Scientist: The target is a MarR family transcriptional regulator from Paraoerskovia marina: MTTETTDAVGPHGGRTVDLLRALDEFARTQRDIGNRMAADLGLQRSTLTVLRILEREGSLPLGDLAAALRVDLSVASRHVNALVERGYVDREVCATDRRVRLLTLTGTGHATVRRISEVGAEIVAATFTSWTDTEIDDAVAVVTRVTEALQNA

The starting binder is: HEEEDEKDDASFIRFFLKAQAALDRAMDKVELYKEAIPDDPEEREKKIKEVIKKFIKIIKEAMKAARNFGPEFRDFVRDILKDRKKELEFLVQ

The two are predicted to dock like this:
Amino acid sequence: MTTETTDAVGPHGGRTVDLLRALDEFARTQRDIGNRMAADLGLQRSTLTVLRILEREGSLPLGDLAAALRVDLSVASRHVNALVERGYVDREVCATDRRVRLLTLTGTGHATVRRISEVGAEIVAATFTSWTDTEIDDAVAVVTRVTEALQNA
Amino acid sequence: HEEEDEKDDASFIRFFLKAQAALDRAMDKVELYKEAIPDDPEEREKKIKEVIKKFIKIIKEAMKAARNFGPEFRDFVRDILKDRKKELEFLVQ
């Protein structure tokens, strides 16, 4: 066969390593961008993560936030206390179960998430200024295919 | 040993993605603990040490498992895990 060896050896060999290296570099670059965006707003990246979760969910019990962050309830509670003190998050008692504490974004919290999204959009626009629409479409297609393949891995 | 069997690309990808995800979660926990427990250095240090132990265990297991792949894959895994260890060391300073 134009193949060399065992059927278990992947046909892409070094290309597989190249792909994984590119994905690793991409992930690290995204983390670096997030850290810079957070620092510009006087926040830690972990704070951005919490604010984005709450923006997406609207409101969220503390226990669910702890699970999403993969930390125990006491750590999540302390983190939330800091965000409440800084004016980003409100803590409320659930109307249907007073033992449940619900977390929501304040107006400042919403504005902060919006600013993060705006900065992200500005970075994308500036980064891809020289790209054609076709090049953007091709990138979306390839990234979508890679994402779907990895989700099924 | 490795020379007896080599893993295919799909097995390598699954292995590597799992290891990376676990290391990323560990780094996220360290950052969270540093921010969430500012006034209790003993508890913060204890929780960070627990994460560091898990991080090191994941690295050791990943390096051991990488011996089942070809030299190119093994070297790639070693390089990435070394970079992750450096990132963790910087984060815990």
């Amino acid at each position: 066969m134009t193949t060399e060896t065992t059927d278990a050896v992947g046909p892409h060999g070094g290309r597989t390593v190249d792909l994984l290296r590119a994905l690793d570099e991409f992930a690290r670059t995204q983390r670096d961008i997030g850290n810079r965006m957070a620092a510009d707003l006087g926040l830690q990246r972990s704070t951005l993560t919490v604010l984005r979760i709450l923006e997406r969910e609207g409101s969220l019990p503390l226990g669910d936030l702890a699970a999403a962050l993969r930390v125990d309830l006491s750590v999540a509670s302390r983190h939330v206390n800091a965000l409440v003190e800084r004016g980003y998050v409100d803590r409320e008692v659930c109307a249907t179960d007073r033992r449940v504490r619900l977390l929501t974004l304040t107006g400042t919290g919403h504005a902060t998430v919006r600013r993060i999204s705006e900065v992200g959009a500005e970075i994308v626009a500036a980064t891809f200024t020289s790209w054609t629409d076709t090049e953007i479409d091709d990138a979306v297609a390839v990234v979508t295919r890679v994402t779907e393949a990895l989700q099924n891995a | 040993h490795e020379e007896e069997d080599e893993k295919d690309d799909a097995s390598f990808i699954r292995f590597f993605l799992k290891a990376q995800a676990a290391l990323d979660r560990a780094m996220d926990k360290v950052e969270l603990y540093k921010e969430a427990i500012p006034d209790d250095p003993e508890e913060r240090e204890k929780k960070i040490k627990e994460v560091i132990k898990k991080f090191i265990k994941i690295i050791k297991e990943a390096m051991k498992a990488a011996r089942n792949f070809g030299p190119e894959f093994r070297d790639f895994v070693r390089d990435i895990l070394k970079d992750r260890k450096k990132e963790l060391e910087f984060l815990v300073q």

Where do they meet?

Colleague: The binder's first and third helices lie along a target helix bearing Val17, Leu20, Asp24 and Arg31. The first continues past target Arg45 and Ser46 to a patch around Val71, Val75 and His79. All structures and binding effects here are computed and would need experimental confirmation.

Scientist: So if I introduce Gln20His + Leu32Phe in the first helix, does predicted binding go down?

Colleague: No, it goes up, making this the parent, the design we build on. His20 keeps the hydrogen bond to target Asp24 and adds packing. Phe32 retains leucine's contacts with target Val71, Val75 and His79 and also reaches Ser46 and Leu69. The ring may fill this largely nonpolar pocket better, though either edit could contribute.

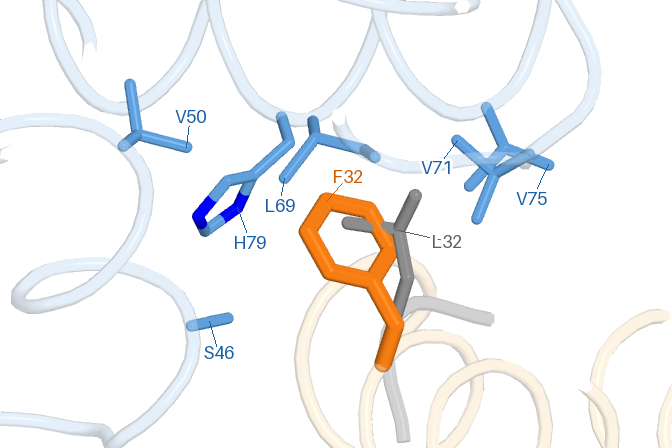
Leu32Phe near target Leu69, Val71, Val75 and His79, with the old side chain gray, the new one orange and target residues blue. Each close-up shows one of several predicted models, with close polar atoms joined by dashes; some don't hold up in repeat predictions, and the text doesn't count them.

Scientist: Does the Asp9Gln + Ile13Ser + Asp24Gln + Phe32Ser variant show enhanced predicted affinity over the parent?

Colleague: No, greatly diminished, with no reliable placement on the target. In the parent, binder Asp9 and Ile13 touch target Thr16, binder Asp24 pairs with target Arg31, and Phe32 occupies the pocket. Serine would leave that pocket mostly empty, but these first-helix edits can't be separated.

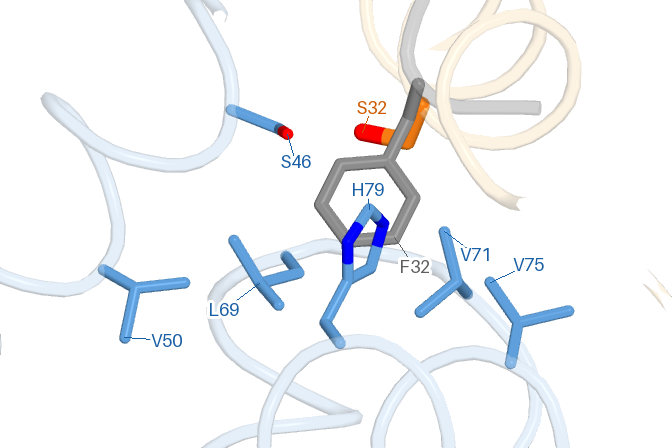
Phe32Ser by target Leu69, Val71, Val75 and His79.

Scientist: Is predicted binding lower or higher after Phe16Ile + Glu31Lys + Phe32Trp + Tyr33Gln?

Colleague: Much lower, and the docking is uncertain. Binder Phe16 and Tyr33 had rested against target Leu20 and Val75. Lysine would put a positive charge beside target Arg45, and tryptophan may overfill the pocket. Any of these could be responsible.

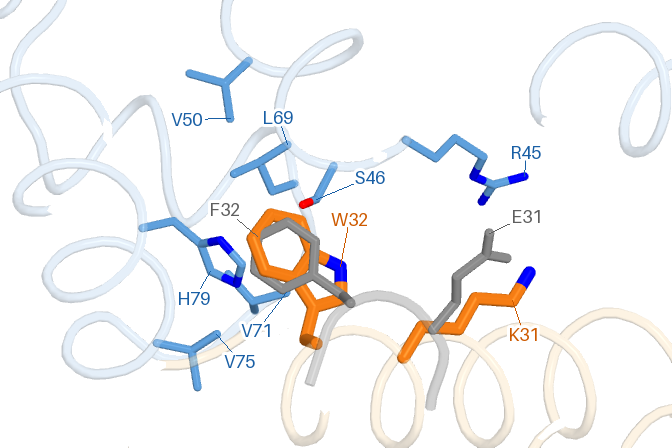
Phe32Trp and Glu31Lys near target Arg45, Val71, Val75 and His79.

Scientist: If I introduce Glu35Ile, late in the first helix, does modelled binding drop?

Colleague: Yes, it drops. The glutamate hydrogen-bonds to target Ser46 and the backbone of Arg45 and Ser46. Isoleucine touches target Gln44 and His79, but its side chain can't accept hydrogen bonds, which probably explains the loss.

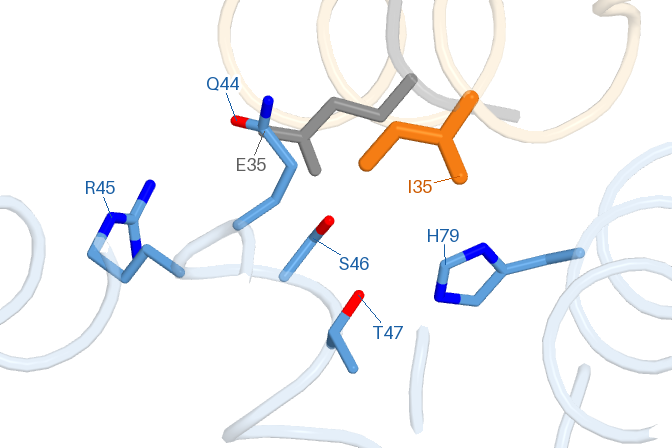
Glu35Ile beside target Gln44, Arg45, Ser46 and His79.

Scientist: Does Asp9Trp + Tyr33Lys enhance predicted affinity?

Colleague: No, it is sharply diminished, and no convincing arrangement emerges. Tryptophan can't reproduce the carboxylate's hydrogen bond to target Thr16, while lysine puts a charge where a ring met target Val75. Either could matter.

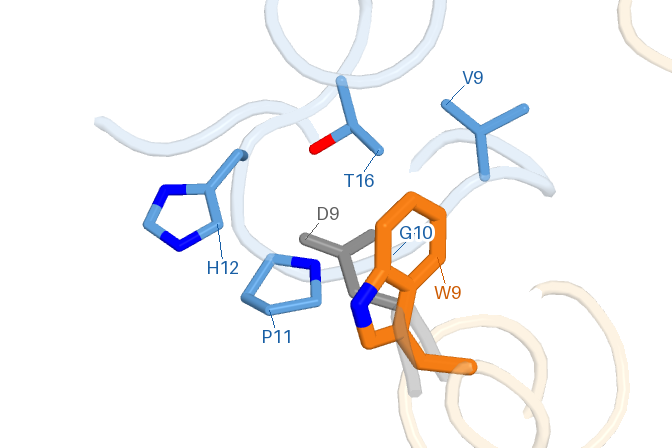
Asp9Trp near target Gly10, Pro11 and Thr16.

Scientist: Is computed binding lower or higher after Asp24Phe, midway along the binder's first helix?

Colleague: Higher, so this becomes the parent. A salt bridge to target Arg31 gives way to packing against target Ala27, Arg28 and Arg31. Arginine has a hydrocarbon stem and a flat charged head, both plausible partners for a ring, whereas an exposed salt bridge competes with water.

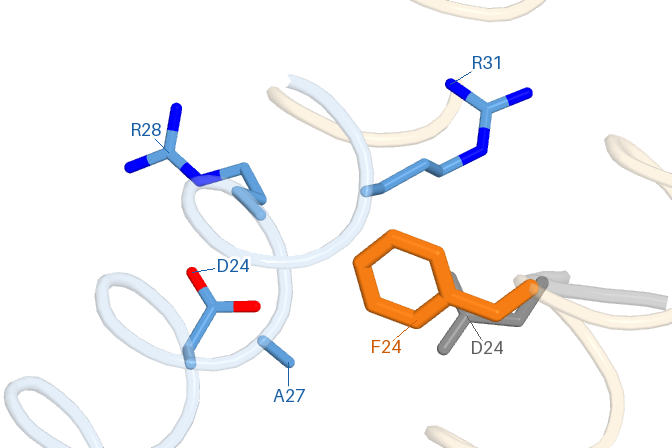
Asp24Phe with target Ala27, Arg28 and Arg31.

Scientist: So if I introduce Leu91Pro, near the end of the third helix, does predicted binding go down?

Colleague: Yes. Leucine only grazes target Arg31 and proline has no lasting contact, so the contacts explain little. Proline lacks a backbone hydrogen-bond donor and may unsettle the helix.

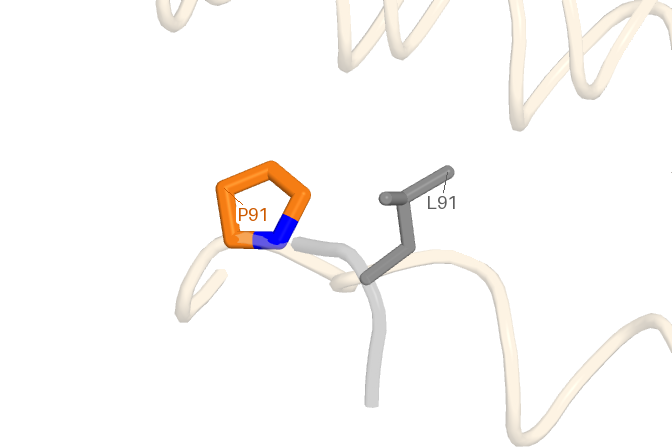
Leu91Pro, with the old binder overlaid on the new pose and no target residue near enough to draw.

Scientist: Does the Glu31Gln variant show enhanced predicted affinity?

Colleague: Yes, enhanced, and it is carried forward. This first-helix position trades a salt bridge with target Arg31 for a hydrogen bond to target Asn35 and packing on Arg45. A neutral amide, able to donate and accept hydrogen bonds, seems to suit the spot.

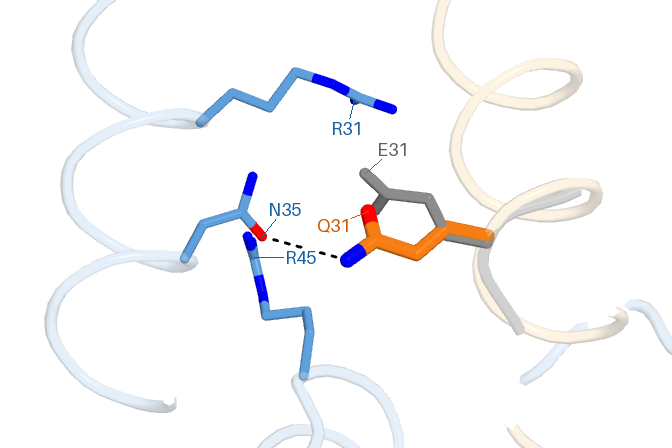
Glu31Gln among target Arg31, Asn35 and Arg45.

Scientist: Is modelled binding lower or higher after Asp5Pro?

Colleague: Neither; essentially the same, so the parent stays. Neither residue holds a contact with the target, and helices often tolerate proline near their start.

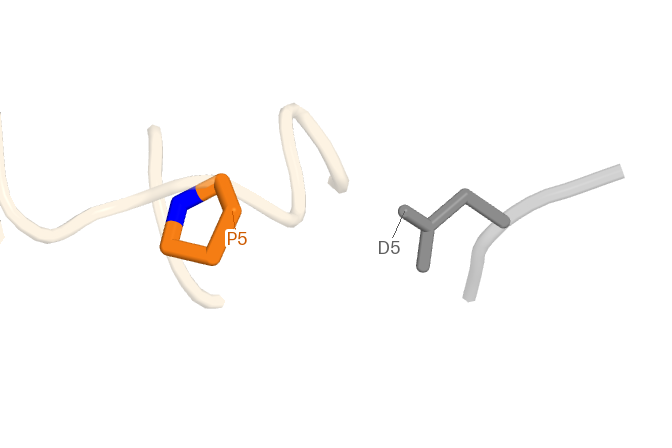
Asp5Pro, with the old binder superimposed on the new pose and no target residue close enough to show.

Scientist: If I introduce Arg14Met + Glu72His, in the first and third helices, does predicted binding fall?

Colleague: No, it holds steady, and the parent stands. Methionine touches target Ala153 as arginine did, while histidine only brushes target Val17, where glutamate packed. Neither original charge appears essential.

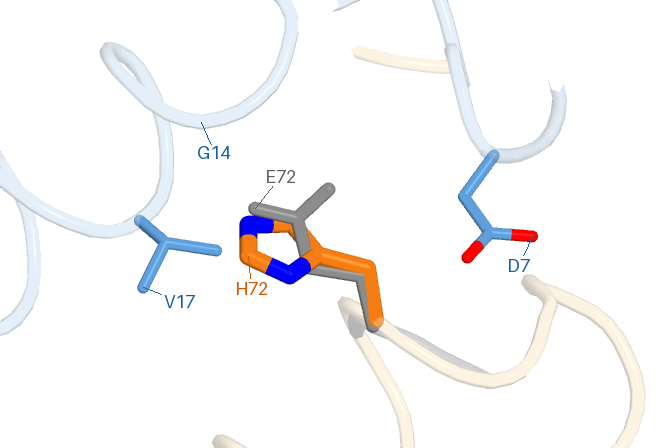
Glu72His near target Asp7, Gly14 and Val17.

Scientist: Does His20Tyr + Phe76Ile enhance computed affinity?

Colleague: No, it is greatly diminished. Tyr20 still hydrogen-bonds to target Asp24 and adds Ala27, and Ile76, in the third helix, keeps phenylalanine's partners, target Val17, Leu20 and Arg21. Those contacts don't explain the drop. However, binder Phe12 loses target Leu20 and Phe24 loses target Arg28, suggesting a disturbed fit.

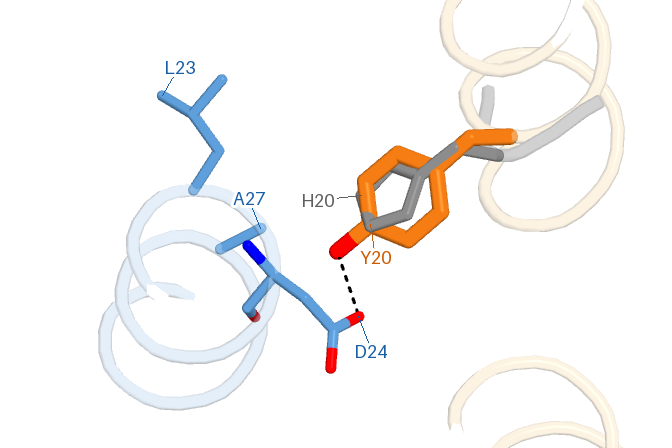
His20Tyr beside target Leu23, Asp24 and Ala27.

Scientist: Is predicted binding lower or higher after Lys47His, in the second helix?

Colleague: Essentially the same, so it isn't kept. A salt bridge to target Asp72 becomes packing on Asp72 and Val75, apparently an even trade.

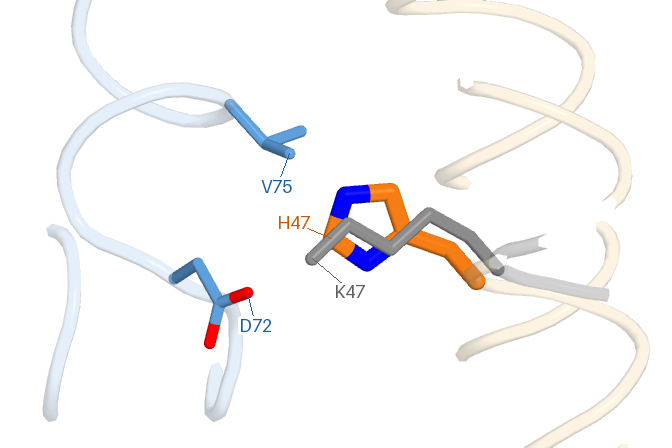
Lys47His with target Asp72 and Val75.

Scientist: So if I introduce Asp9His + Asp28Gln + Glu35Tyr + Glu43Lys, does modelled binding go down?

Colleague: Yes, steeply, leaving no trustworthy pose. Binder Asp9 had only light contacts, but Asp28 and Glu43 paired with target Arg31 and Arg78, and Glu35 made the hydrogen bonds around target Ser46. Stripping acids and adding lysine probably suits this arginine-rich surface poorly.

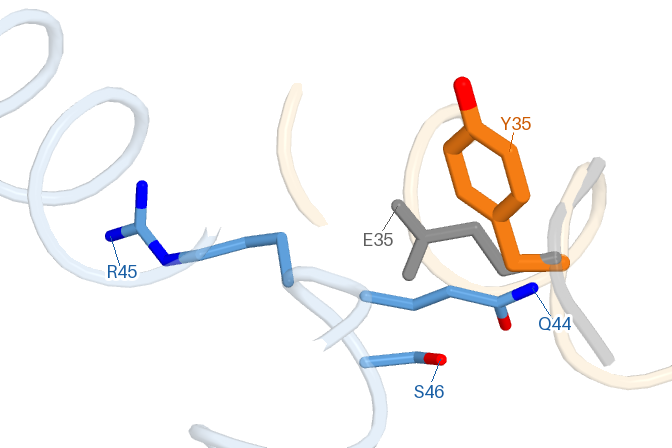
Glu35Tyr by target Gln44, Arg45 and Ser46.

Scientist: Does Arg25Glu, in the first helix, enhance predicted affinity?

Colleague: No, it is comparable, and the parent remains. A like-charge encounter with target Arg70 becomes a salt bridge, with packing retained. Perhaps water screens the pair enough that charge matters little.

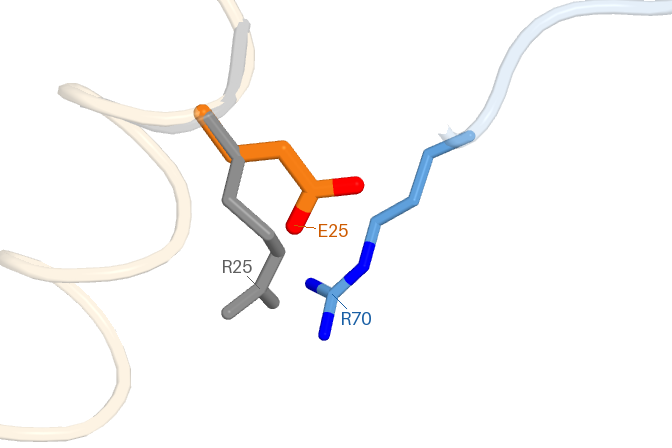
Arg25Glu next to target Arg70.

Scientist: Is computed binding lower or higher after Arg14Tyr + Phe16Met + Arg25Glu + Arg84Ala?

Colleague: Much lower. Glu25 again pairs with target Arg70 and was neutral alone, so suspicion falls on the others. Tyr14 loses target Ala153, while Met16 still touches Leu20. Ala84 gives up the third helix's salt bridge to target Asp24, and binder His20 loses its hydrogen bond there too. Leaving that acid without these partners may be costly.

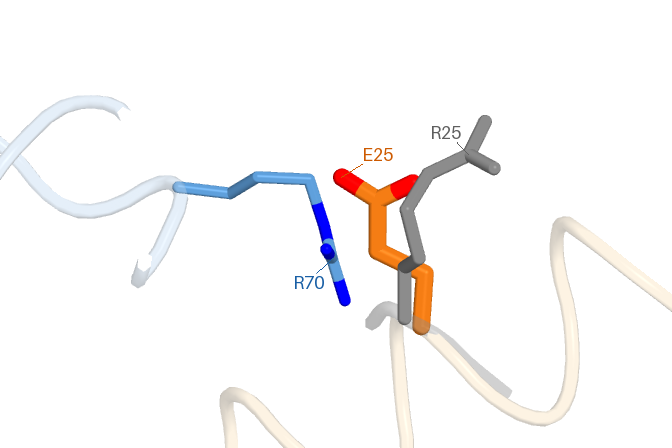
Arg25Glu and target Arg70 in this combined variant.

Scientist: If I introduce Met27Tyr + Ile37Leu + Lys47Phe + Ala65Glu, does predicted binding go down?

Colleague: No, it goes up, giving a new parent. Tyr27 lies against target Arg31, as methionine did. Leu37, in the loop after the first helix, keeps target Val75 and adds Arg78. Phe47 swaps the salt bridge for packing on target Asp72 and Val75, while position 65 stays off the interface. Fuller coverage around Val75 may help, but histidine at 47 had the same partners without a gain, and no edit can be singled out.

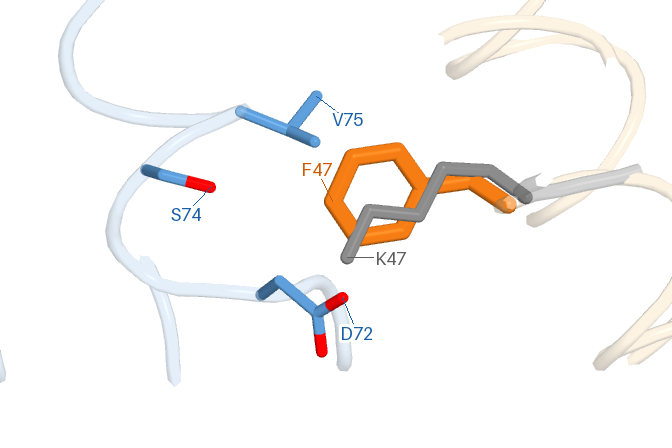
Lys47Phe near target Asp72, Ser74 and Val75.

Scientist: Does the Ala36Val variant show enhanced modelled affinity?

Colleague: No, comparable, so alanine stays at this end of the first helix. Valine keeps target His79 and adds Val75, but binder Phe32 loses target Val50 and binder Asp40 loses its salt bridge to Arg78. The changes may cancel.

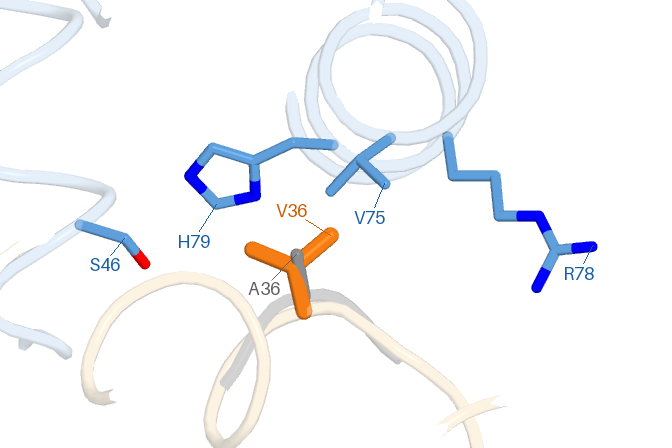
Ala36Val among target Val75, Arg78 and His79.

Scientist: Is predicted binding lower or higher after Lys29Gln, in the first helix?

Colleague: Lower. Glutamine keeps the hydrogen bond to target Arg70's backbone but loses the packing on Val71, and binder Phe32 loses target Val50 and Val75. Lysine's long hydrocarbon stem may help seat this part of the helix.

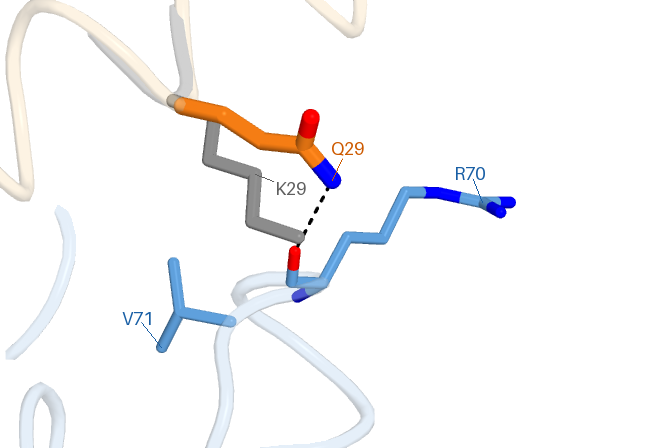
Lys29Gln beside target Arg70 and Val71.

Scientist: Which design comes out best overall?

Colleague: The one carrying Gln20His + Asp24Phe + Met27Tyr + Glu31Gln + Leu32Phe + Ile37Leu + Lys47Phe + Ala65Glu. It is predicted to bind far better than the start, with a confidently modelled interface: HEEEDEKDDASFIRFFLKAHAALFRAYDKVQFYKEALPDDPEEREKFIKEVIKKFIKIIKEAMKEARNFGPEFRDFVRDILKDRKKELEFLVQ

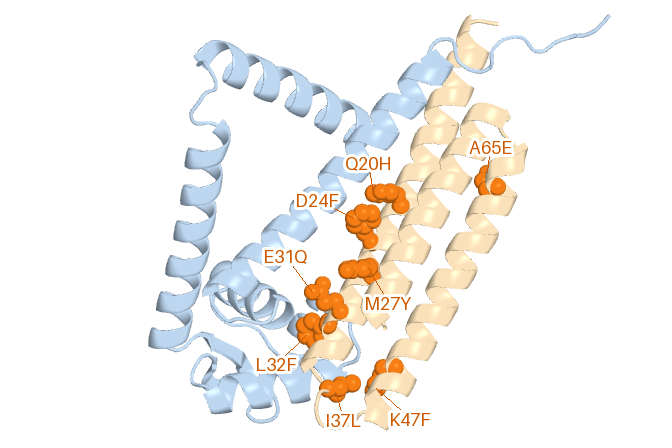
The final complex, with the target pale blue, the binder pale orange and side chains that differ from the start as orange spheres.

Scientist: What does this target want from a binder?

Colleague: The predictions favor nonpolar coverage in two places. Binder Phe32 sits among target Leu69, Val71, Val75 and His79, with Tyr33, Leu37 and Phe47 nearby. Binder Phe12, Phe16, Phe73 and Phe76 cover the stretch around target Val17 and Leu20. Most of these were never changed alone, so their individual worth is uncertain.

Single edits give firmer evidence. They favor an aromatic ring at binder position 24 against the target's arginines, a neutral amide at 31, a hydrogen-bond acceptor such as glutamate at 35, and lysine's long side chain at 29. Combined edits suggest keeping binder His20 and Arg84 as partners for target Asp24.

The predictions argue against a nonpolar residue at 35 and proline late in the third helix and, less certainly, against serine or tryptophan at 32 or stripping away several acids together. A salt bridge is no guarantee of better predicted binding: adding one at 25 makes little difference, while replacing those at 24 and 31 helps.